Target, a polyketide cyclase from Streptosporangiales: MAEFEATRGMPAESMVVFGVASDVEIMDRWLPQGLSVHGSGPGTVEADGSLVPGDGRHEGLFRASEDQLRVEWGGRDHPDYSGWLQVADSAAGTSEVTVHISLLDEAQSGGRAEEVRELLDRSLDRLADEVQRRVSDAG

Starting antibody Fv, with heavy and light chains each numbered sequentially: VH: EVQLVQSGAEVKKPGESLKISCKGSGYDFTQFNTGWVRQMPGKGLEWMGIIYRDGTTTRYSPSFQGQVTISADKSITTAYLQWSSLKASDTAMYYCARPTFSNGLEYWGQGTLVTVSS VL: DIVMTQTPLSSPVTLGQPASISCRSSQSSGLFDLDPEVSWLQQRPGQPPRLLIYDTKFRESGVPDRFSGSGAGTDFTLKISRVEAEDVGVYYCMQDNHYPFTFGGGTKVEIK

Modelled complex:
Amino acid sequence: MAEFEATRGMPAESMVVFGVASDVEIMDRWLPQGLSVHGSGPGTVEADGSLVPGDGRHEGLFRASEDQLRVEWGGRDHPDYSGWLQVADSAAGTSEVTVHISLLDEAQSGGRAEEVRELLDRSLDRLADEVQRRVSDAG
Amino acid sequence: EVQLVQSGAEVKKPGESLKISCKGSGYDFTQFNTGWVRQMPGKGLEWMGIIYRDGTTTRYSPSFQGQVTISADKSITTAYLQWSSLKASDTAMYYCARPTFSNGLEYWGQGTLVTVSS
Amino acid sequence: DIVMTQTPLSSPVTLGQPASISCRSSQSSGLFDLDPEVSWLQQRPGQPPRLLIYDTKFRESGVPDRFSGSGAGTDFTLKISRVEAEDVGVYYCMQDNHYPFTFGGGTKVEIK
Repeated sequence: MAEFEATRGMPAESMVVFGVASDVEIMDRWLPQGLSVHGSGPGTVEADGSLVPGDGRHEGLFRASEDQLRVEWGGRDHPDYSGWLQVADSAAGTSEVTVHISLLDEAQSGGRAEEVRELLDRSLDRLADEVQRRVSDAG
Repeated sequence: EVQLVQSGAEVKKPGESLKISCKGSGYDFTQFNTGWVRQMPGKGLEWMGIIYRDGTTTRYSPSFQGQVTISADKSITTAYLQWSSLKASDTAMYYCARPTFSNGLEYWGQGTLVTVSS
Repeated sequence: DIVMTQTPLSSPVTLGQPASISCRSSQSSGLFDLDPEVSWLQQRPGQPPRLLIYDTKFRESGVPDRFSGSGAGTDFTLKISRVEAEDVGVYYCMQDNHYPFTFGGGTKVEIK
């Protein structure tokens, strides 16, 4: 199991950022392009794409805690991937997001560790974009 | 209300220097990069380069490296594009743009027409 | 440099009819999020460009829903479901994953 982590400053306070990051309906806009998700019931999402193991759609578990500003996910009975996202306050009016994922060693052993880190960094850039859009629309 | 307001049109002779400006307002200028795009008369768009939000780090398209200088003054929220010696082939419309964090060109200035002729 | 090839160069369209614009990139990477993503820009006559579609398929705020984007790998498409008079202009695709960022050559949409 390979583990990866990325951190990025965000252009809004933590509650705004958490609201964007935990909104299942817009996750496709910032998740890696090989991963597509949408809600399929309470505490569950349906995931598909090239990052999802197997032949097609997979049901995953999803938990968002507003009190902790934390989102957690994983495959239903399958340990092939899991992760969490944590929002923390930083300077006034800003916050910081940390994403942590666990993948099979295959992704790392195939010489793809640097590519996975770039994928995370770009996903966090897209999340910052969605945060910025949310702030601009509210204004 | 994000706005990029560019300096006015310029009529110049070959060999003259020029510095055109792009003033950003309605956002925290220090959190966003600023890019420059050229459009020659009757032609398409060409990405020239970008200055990063730190106001000092630049990156140019190979076609423009050494041909122009991109700079910024954070204290007046303004990015600049400048030539030390203009050529007739520099006649074009020049746009500044503020990219998203993932590099989409979301906001654009109104353009600055530069005409270089003898 | 990644070359973006647009077709057609010109698309004369009857009002109310659909238009479809293609863009093809010269490179494909071996990792999905490192493949080119495209944005689509509209430039009306005498105006600066305007972002329509980001990350291949998402409409920018304020863009009418008659515009849609799609694509995978190296092939990308912008569709206008019912062309209106205000849609006249030149449309550009742009890849923004790999420096230098590059534009397609443009497609002129006009009313016939």

All structures and binding outcomes here were computed, and none was measured.

## Design 1

Heavy F32S + heavy T100D + light D33W was evaluated and predicted to bind far more weakly than the start. Heavy F32 (CDR-H1) had packed against target Q132 and heavy T100 (CDR-H3) against target D129, while light D33 (CDR-L1) had no stable partner. No reliable pose emerged, but losing a ring and placing an acid beside target D129 were both plausible costs.

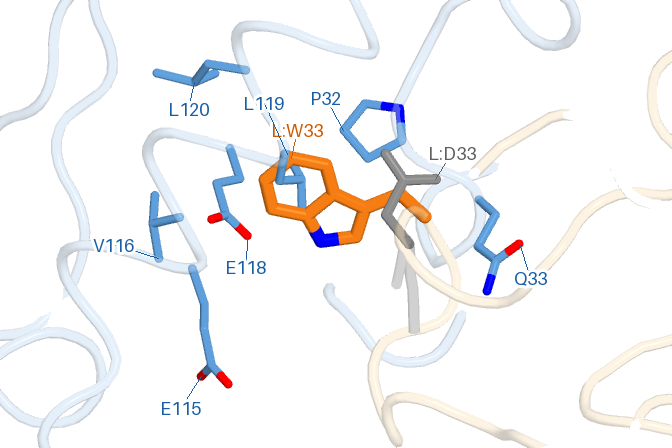
Light D33W overlaid on the earlier pose near target Q33, E115 and L119, with the old side chain gray, the new one orange and target residues blue. Dashes in these pictures mark polar contacts in a single prediction; the text follows the consensus of the predictions, so the two can differ.

## Design 2

The short version for heavy T100H: likely far worse binding. The threonine had rested against target D129, and the variant could not be placed with confidence. Histidine may have been too bulky there.

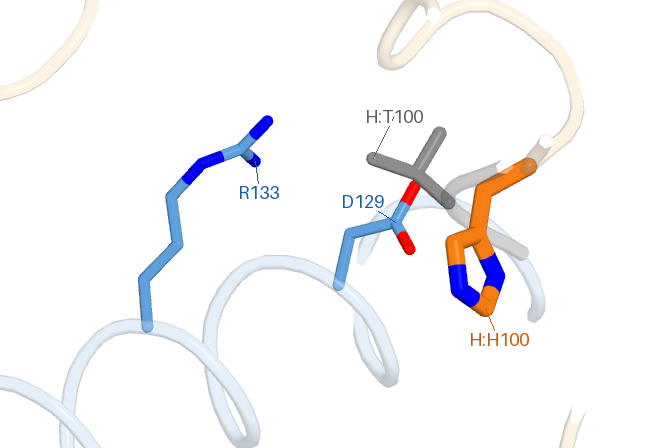
Heavy T100H overlaid on the earlier pose, with target D129 and R133.

## Design 3

With heavy S102H + light L31N, predicted affinity fell sharply. Heavy S102 (CDR-H3) had hydrogen-bonded to target D129 through both backbone and side chain, whereas light L31 (CDR-L1) had only grazed target E115. The new pose was uncertain, leaving the lost serine hydroxyl as one possible cause.

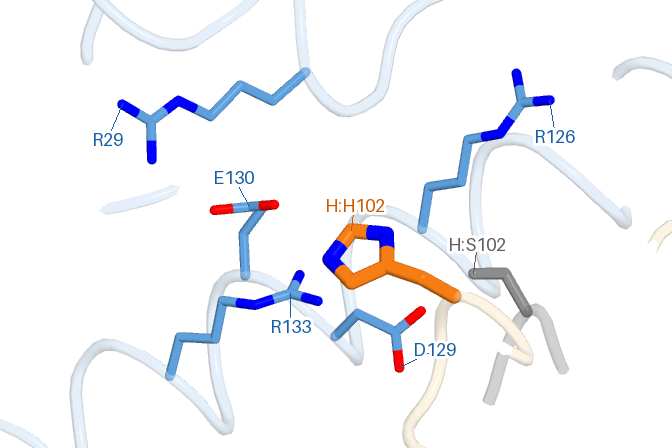
Heavy S102H overlaid on the earlier pose, with target R126, D129 and E130.

## Design 4

Heavy S102L + light Y54F was modelled as binding far more weakly than the start. Each edit removed a hydrogen-bonding hydroxyl: heavy S102 had bonded to target D129, and framework residue light Y54 to target E130. No dependable pose remained, perhaps because these acids needed polar partners.

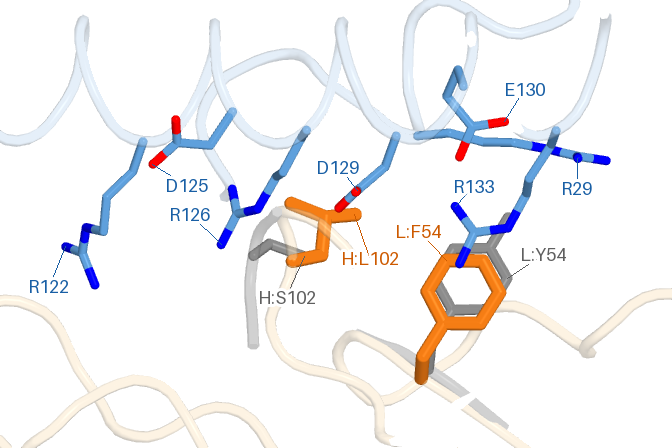
Heavy S102L + light Y54F overlaid on the earlier pose, with target D129, E130 and R133.

## Design 5

For heavy E106Q + light F32L, the prediction was far better binding. Heavy position 106 (CDR-H3) gave up its salt bridge to target R133. In CDR-L1, light F32 had lain against target L51 and L119; the leucine instead met target R112, E115 and V116, with a backbone hydrogen bond to E115. Light L34, D35 and E37 also gained contacts with target Q33.

The smaller side chain may have let the loop settle differently, although neither edit was tested alone. Both were carried forward.

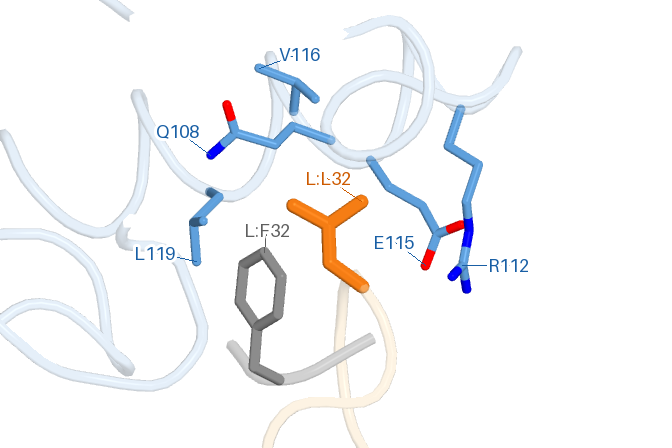
Light F32L with target R112, E115, V116 and L119, the old binder overlaid on the new pose.

## Design 6

Light G30L + light D33G lowered predicted affinity. Light position 30 lost a glancing contact with target E115, and light position 33 its salt bridge to target R112. Light L31 lost packing and light L32 its backbone hydrogen bond. New contacts from light E37 and N97 to target R122 apparently did not compensate.

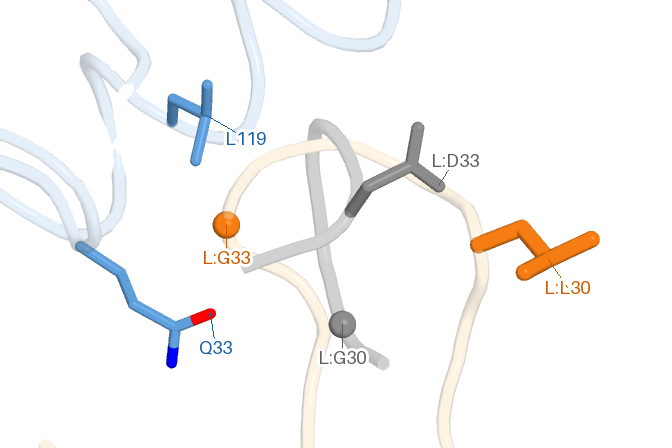
Light G30L + light D33G with target Q33 and L119, the old binder overlaid on the new pose.

## Design 7

Light D33G + light N97T + light F101Y was predicted to bind far more weakly than the best design so far. Light D33 had paired with target R112. In CDR-L3, light N97 had hydrogen-bonded to target R122, while light F101 had no regular contact. Disrupting both arginine contacts could explain the drop, but there was no trustworthy pose to check.

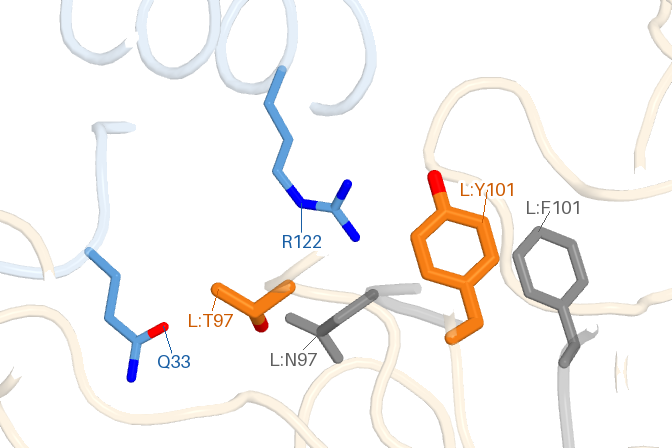
Light N97T + light F101Y with target Q33 and R122.

## Design 8

The short version for light L31G + light D33F + light D55L: likely far worse binding. Glycine removed light L31's packing against target E115, E118 and L119. Light D33 and D55 (CDR-L2) lost their salt bridges to target R112 and R126, respectively, and light L32 lost contacts too. The phenylalanine reached target Q33 and L119, and the new leucine still touched target R126, but this packing seemed a poor substitute.

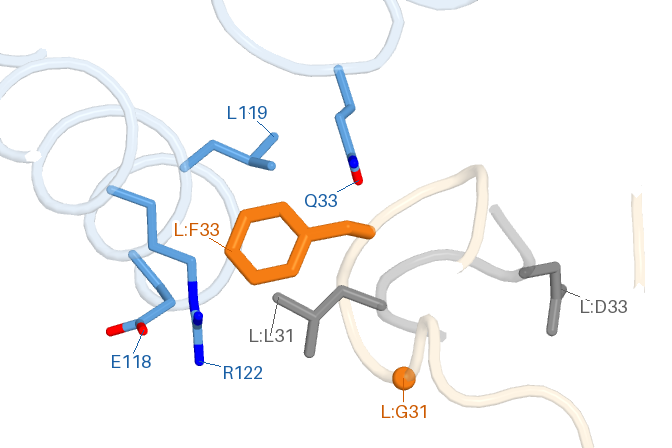
Light L31G + light D33F with target Q33, E118 and L119, the old binder overlaid on the new pose.

## Design 9

With light L31Y + light S61R, computed affinity fell. The tyrosine only skimmed the target helix where leucine had packed, suggesting a poorer fit, and light L32 lost its backbone bond. In CDR-L2, the arginine replaced a hydrogen bond to target D137 with a salt bridge, but brought positive charge close to target R133.

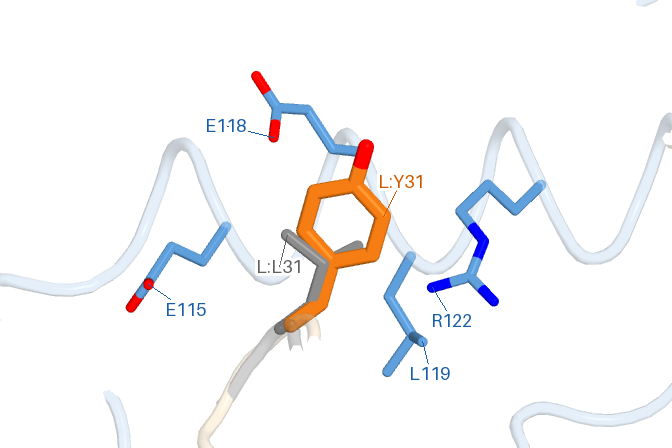
Light L31Y with target E115, E118, L119 and R122.

## Design 10

Heavy F101Y + heavy L105F, both in CDR-H3, was modelled as binding more weakly than the best design so far. The tyrosine kept contact with target A128 and D129 but lost D125, which heavy S102 picked up. Heavy position 105 had no stable target contact in either form. Contacts with target Q132, R126 and R122 were lost elsewhere, suggesting a wider shift.

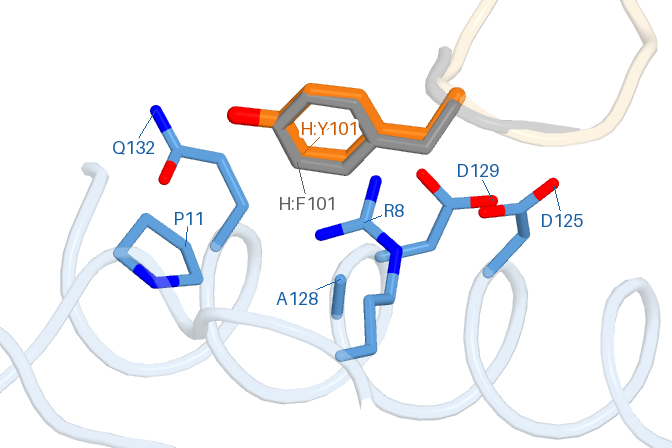
Heavy F101Y with target D125, A128, D129 and Q132.

## Design 11

For heavy F101Y + light L32A, the prediction was worse binding. This time the tyrosine kept the phenylalanine's contacts and added target R8. The alanine lost the leucine's hold on target R112, E115 and V116, and light L34 and D35 let go of target Q33. Alanine may have been too small to seat the loop, though its effect was not isolated.

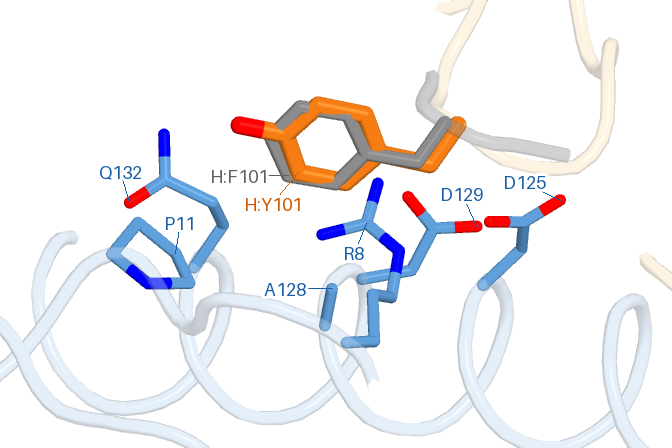
Heavy F101Y with target R8, D125, A128 and D129.

## Design 12

After light P36L, predicted affinity held about steady. This CDR-L1 proline had only brushed target Q33, and the leucine found no lasting partner, consistent with a peripheral position. Light D55 lost packing against target R126 at little apparent cost. The edit was not kept at this step.

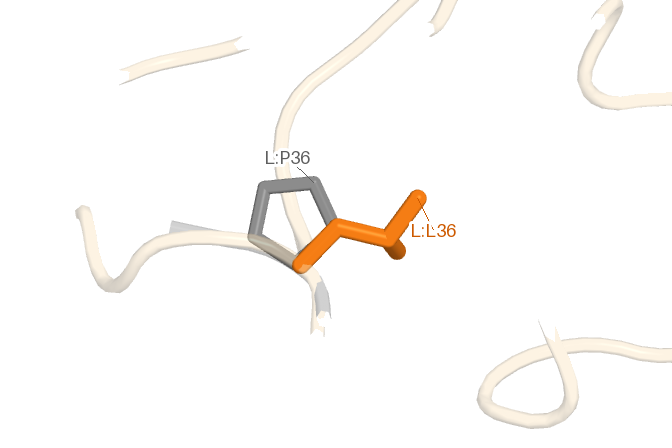
Light P36L, with no target residue close enough to draw.

## Design 13

Light G30K was evaluated and predicted to bind more weakly than the best design so far. The glycine had grazed target E115, while the lysine made no consistent contact. Light L31 lost target L119, light L32 its backbone bond and light D33 its salt bridge, so the cost probably came through a change in loop shape.

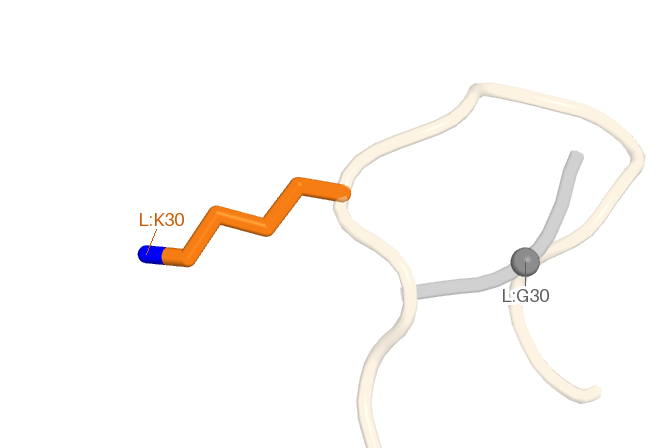
Light G30K, with the old binder overlaid on the new pose.

## Design 14

The short version for light G30V + light L32D: likely worse binding. Neither new residue engaged the target steadily, and light L31 and E37 lost packing as well. Aspartate put a negative charge where leucine had lain against target E115, which may have repelled the loop.

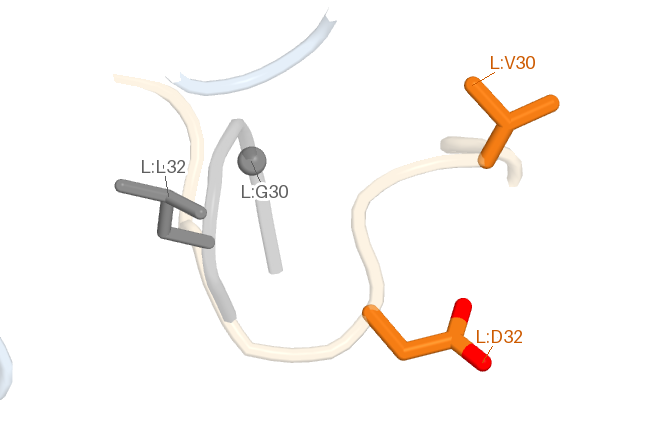
Light G30V + light L32D, with the old binder overlaid on the new pose.

## Design 15

With light G30K + light P36L + light D55N, predicted affinity rose. The lysine and leucine made only faint contacts. Light position 55 traded its salt bridge with target R126 for a hydrogen bond to the backbone of target R29, a role suited to an amide. Heavy S102 gained packing against target R126 and light Y54 against target E130, while light N97 lost its bond to target R122.

Given designs 12 and 13, the gain plausibly came from the asparagine or from the combination. All three edits were carried forward.

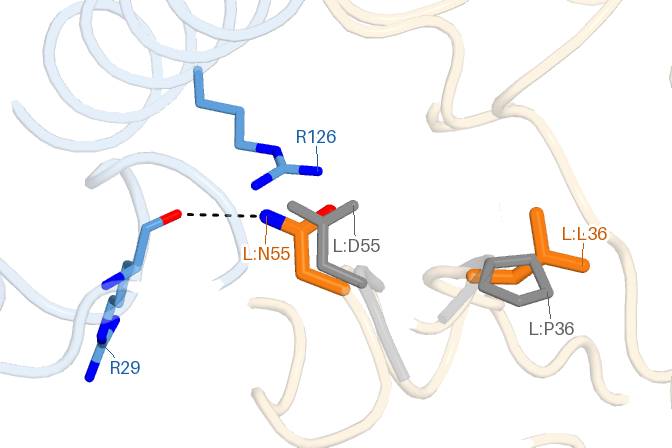
Light P36L + light D55N with target R29 and R126.

## Design 16

Heavy G104Q was modelled as binding more strongly than the best design so far, and was kept. The CDR-H3 glycine had no stable contact, and the glutamine only brushed target D129, too little to explain the gain. The effect may have been indirect: light L32 moved from target V116 to L119, light L34 reached target L51, and light N97 made a backbone hydrogen bond to target R122.

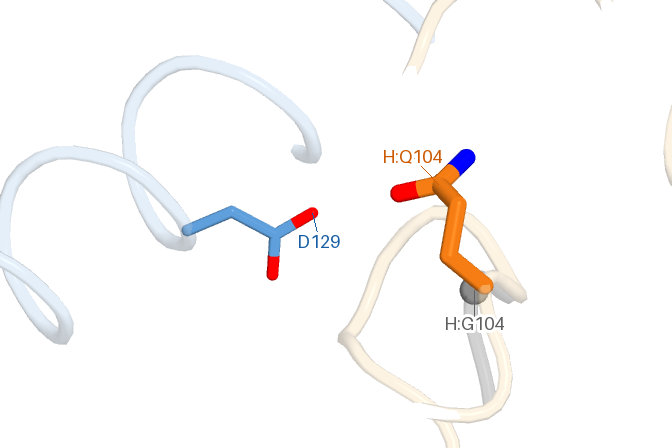
Heavy G104Q with target D129.

## Design 17

For light K30H, the prediction was essentially no change. Lysine had grazed target E115, and histidine grazed target R112 and E115, so neither seemed to contribute much directly. Light L34 lost its contact with target L51. The edit was not kept.

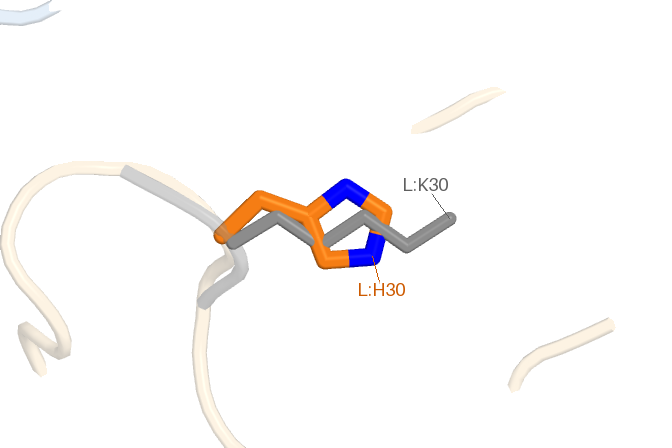
Light K30H, with no target residue close enough to draw.

## Overall best design

Design 16 ranked highest and was predicted to bind far better than the start. It carried heavy G104Q + heavy E106Q + light G30K + light F32L + light P36L + light D55N.

Its sequence: VH: EVQLVQSGAEVKKPGESLKISCKGSGYDFTQFNTGWVRQMPGKGLEWMGIIYRDGTTTRYSPSFQGQVTISADKSITTAYLQWSSLKASDTAMYYCARPTFSNQLQYWGQGTLVTVSS VL: DIVMTQTPLSSPVTLGQPASISCRSSQSSKLLDLDLEVSWLQQRPGQPPRLLIYNTKFRESGVPDRFSGSGAGTDFTLKISRVEAEDVGVYYCMQDNHYPFTFGGGTKVEIK

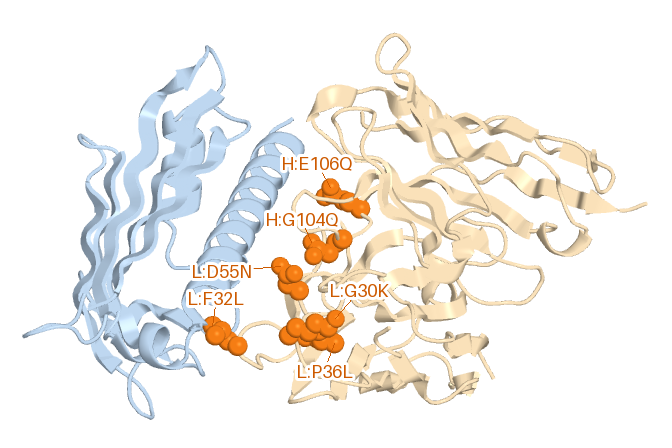
The final complex, with the target pale blue, the binder pale orange and side chains that differ from the start as orange spheres.

## What the predictions favored

Around target D129, the predictions favored small polar residues flanking an aromatic ring. Heavy T100 packed against D129, heavy S102 hydrogen-bonded to it, and heavy F101 covered target D125, A128 and D129. Nearby, heavy F32 packed against target Q132, the hydroxyls of light Y54 and S61 bonded to target E130 and D137, and light E60 paired with target R133. Light F58 rested on target D28 and R29.

From target R112 to R122, they favored leucines at light positions 31 and 32, with light N97 bonding to R122. Light L34, D35 and E37 held the target loop at Q33. The best design also had neutral amides at heavy 104, heavy 106 and light 55, though only heavy G104Q was tested alone.

The predictions argued against histidine at heavy 100 and, with less certainty because the edits came in groups, against an acid there, bulky residues at heavy 102 and tyrosine at heavy 101. Replacing light G30 was tolerated only alongside light P36L + light D55N. At light 31 and 32, designs with aromatic, very small or polar side chains all had weaker predicted binding than their leucine counterparts.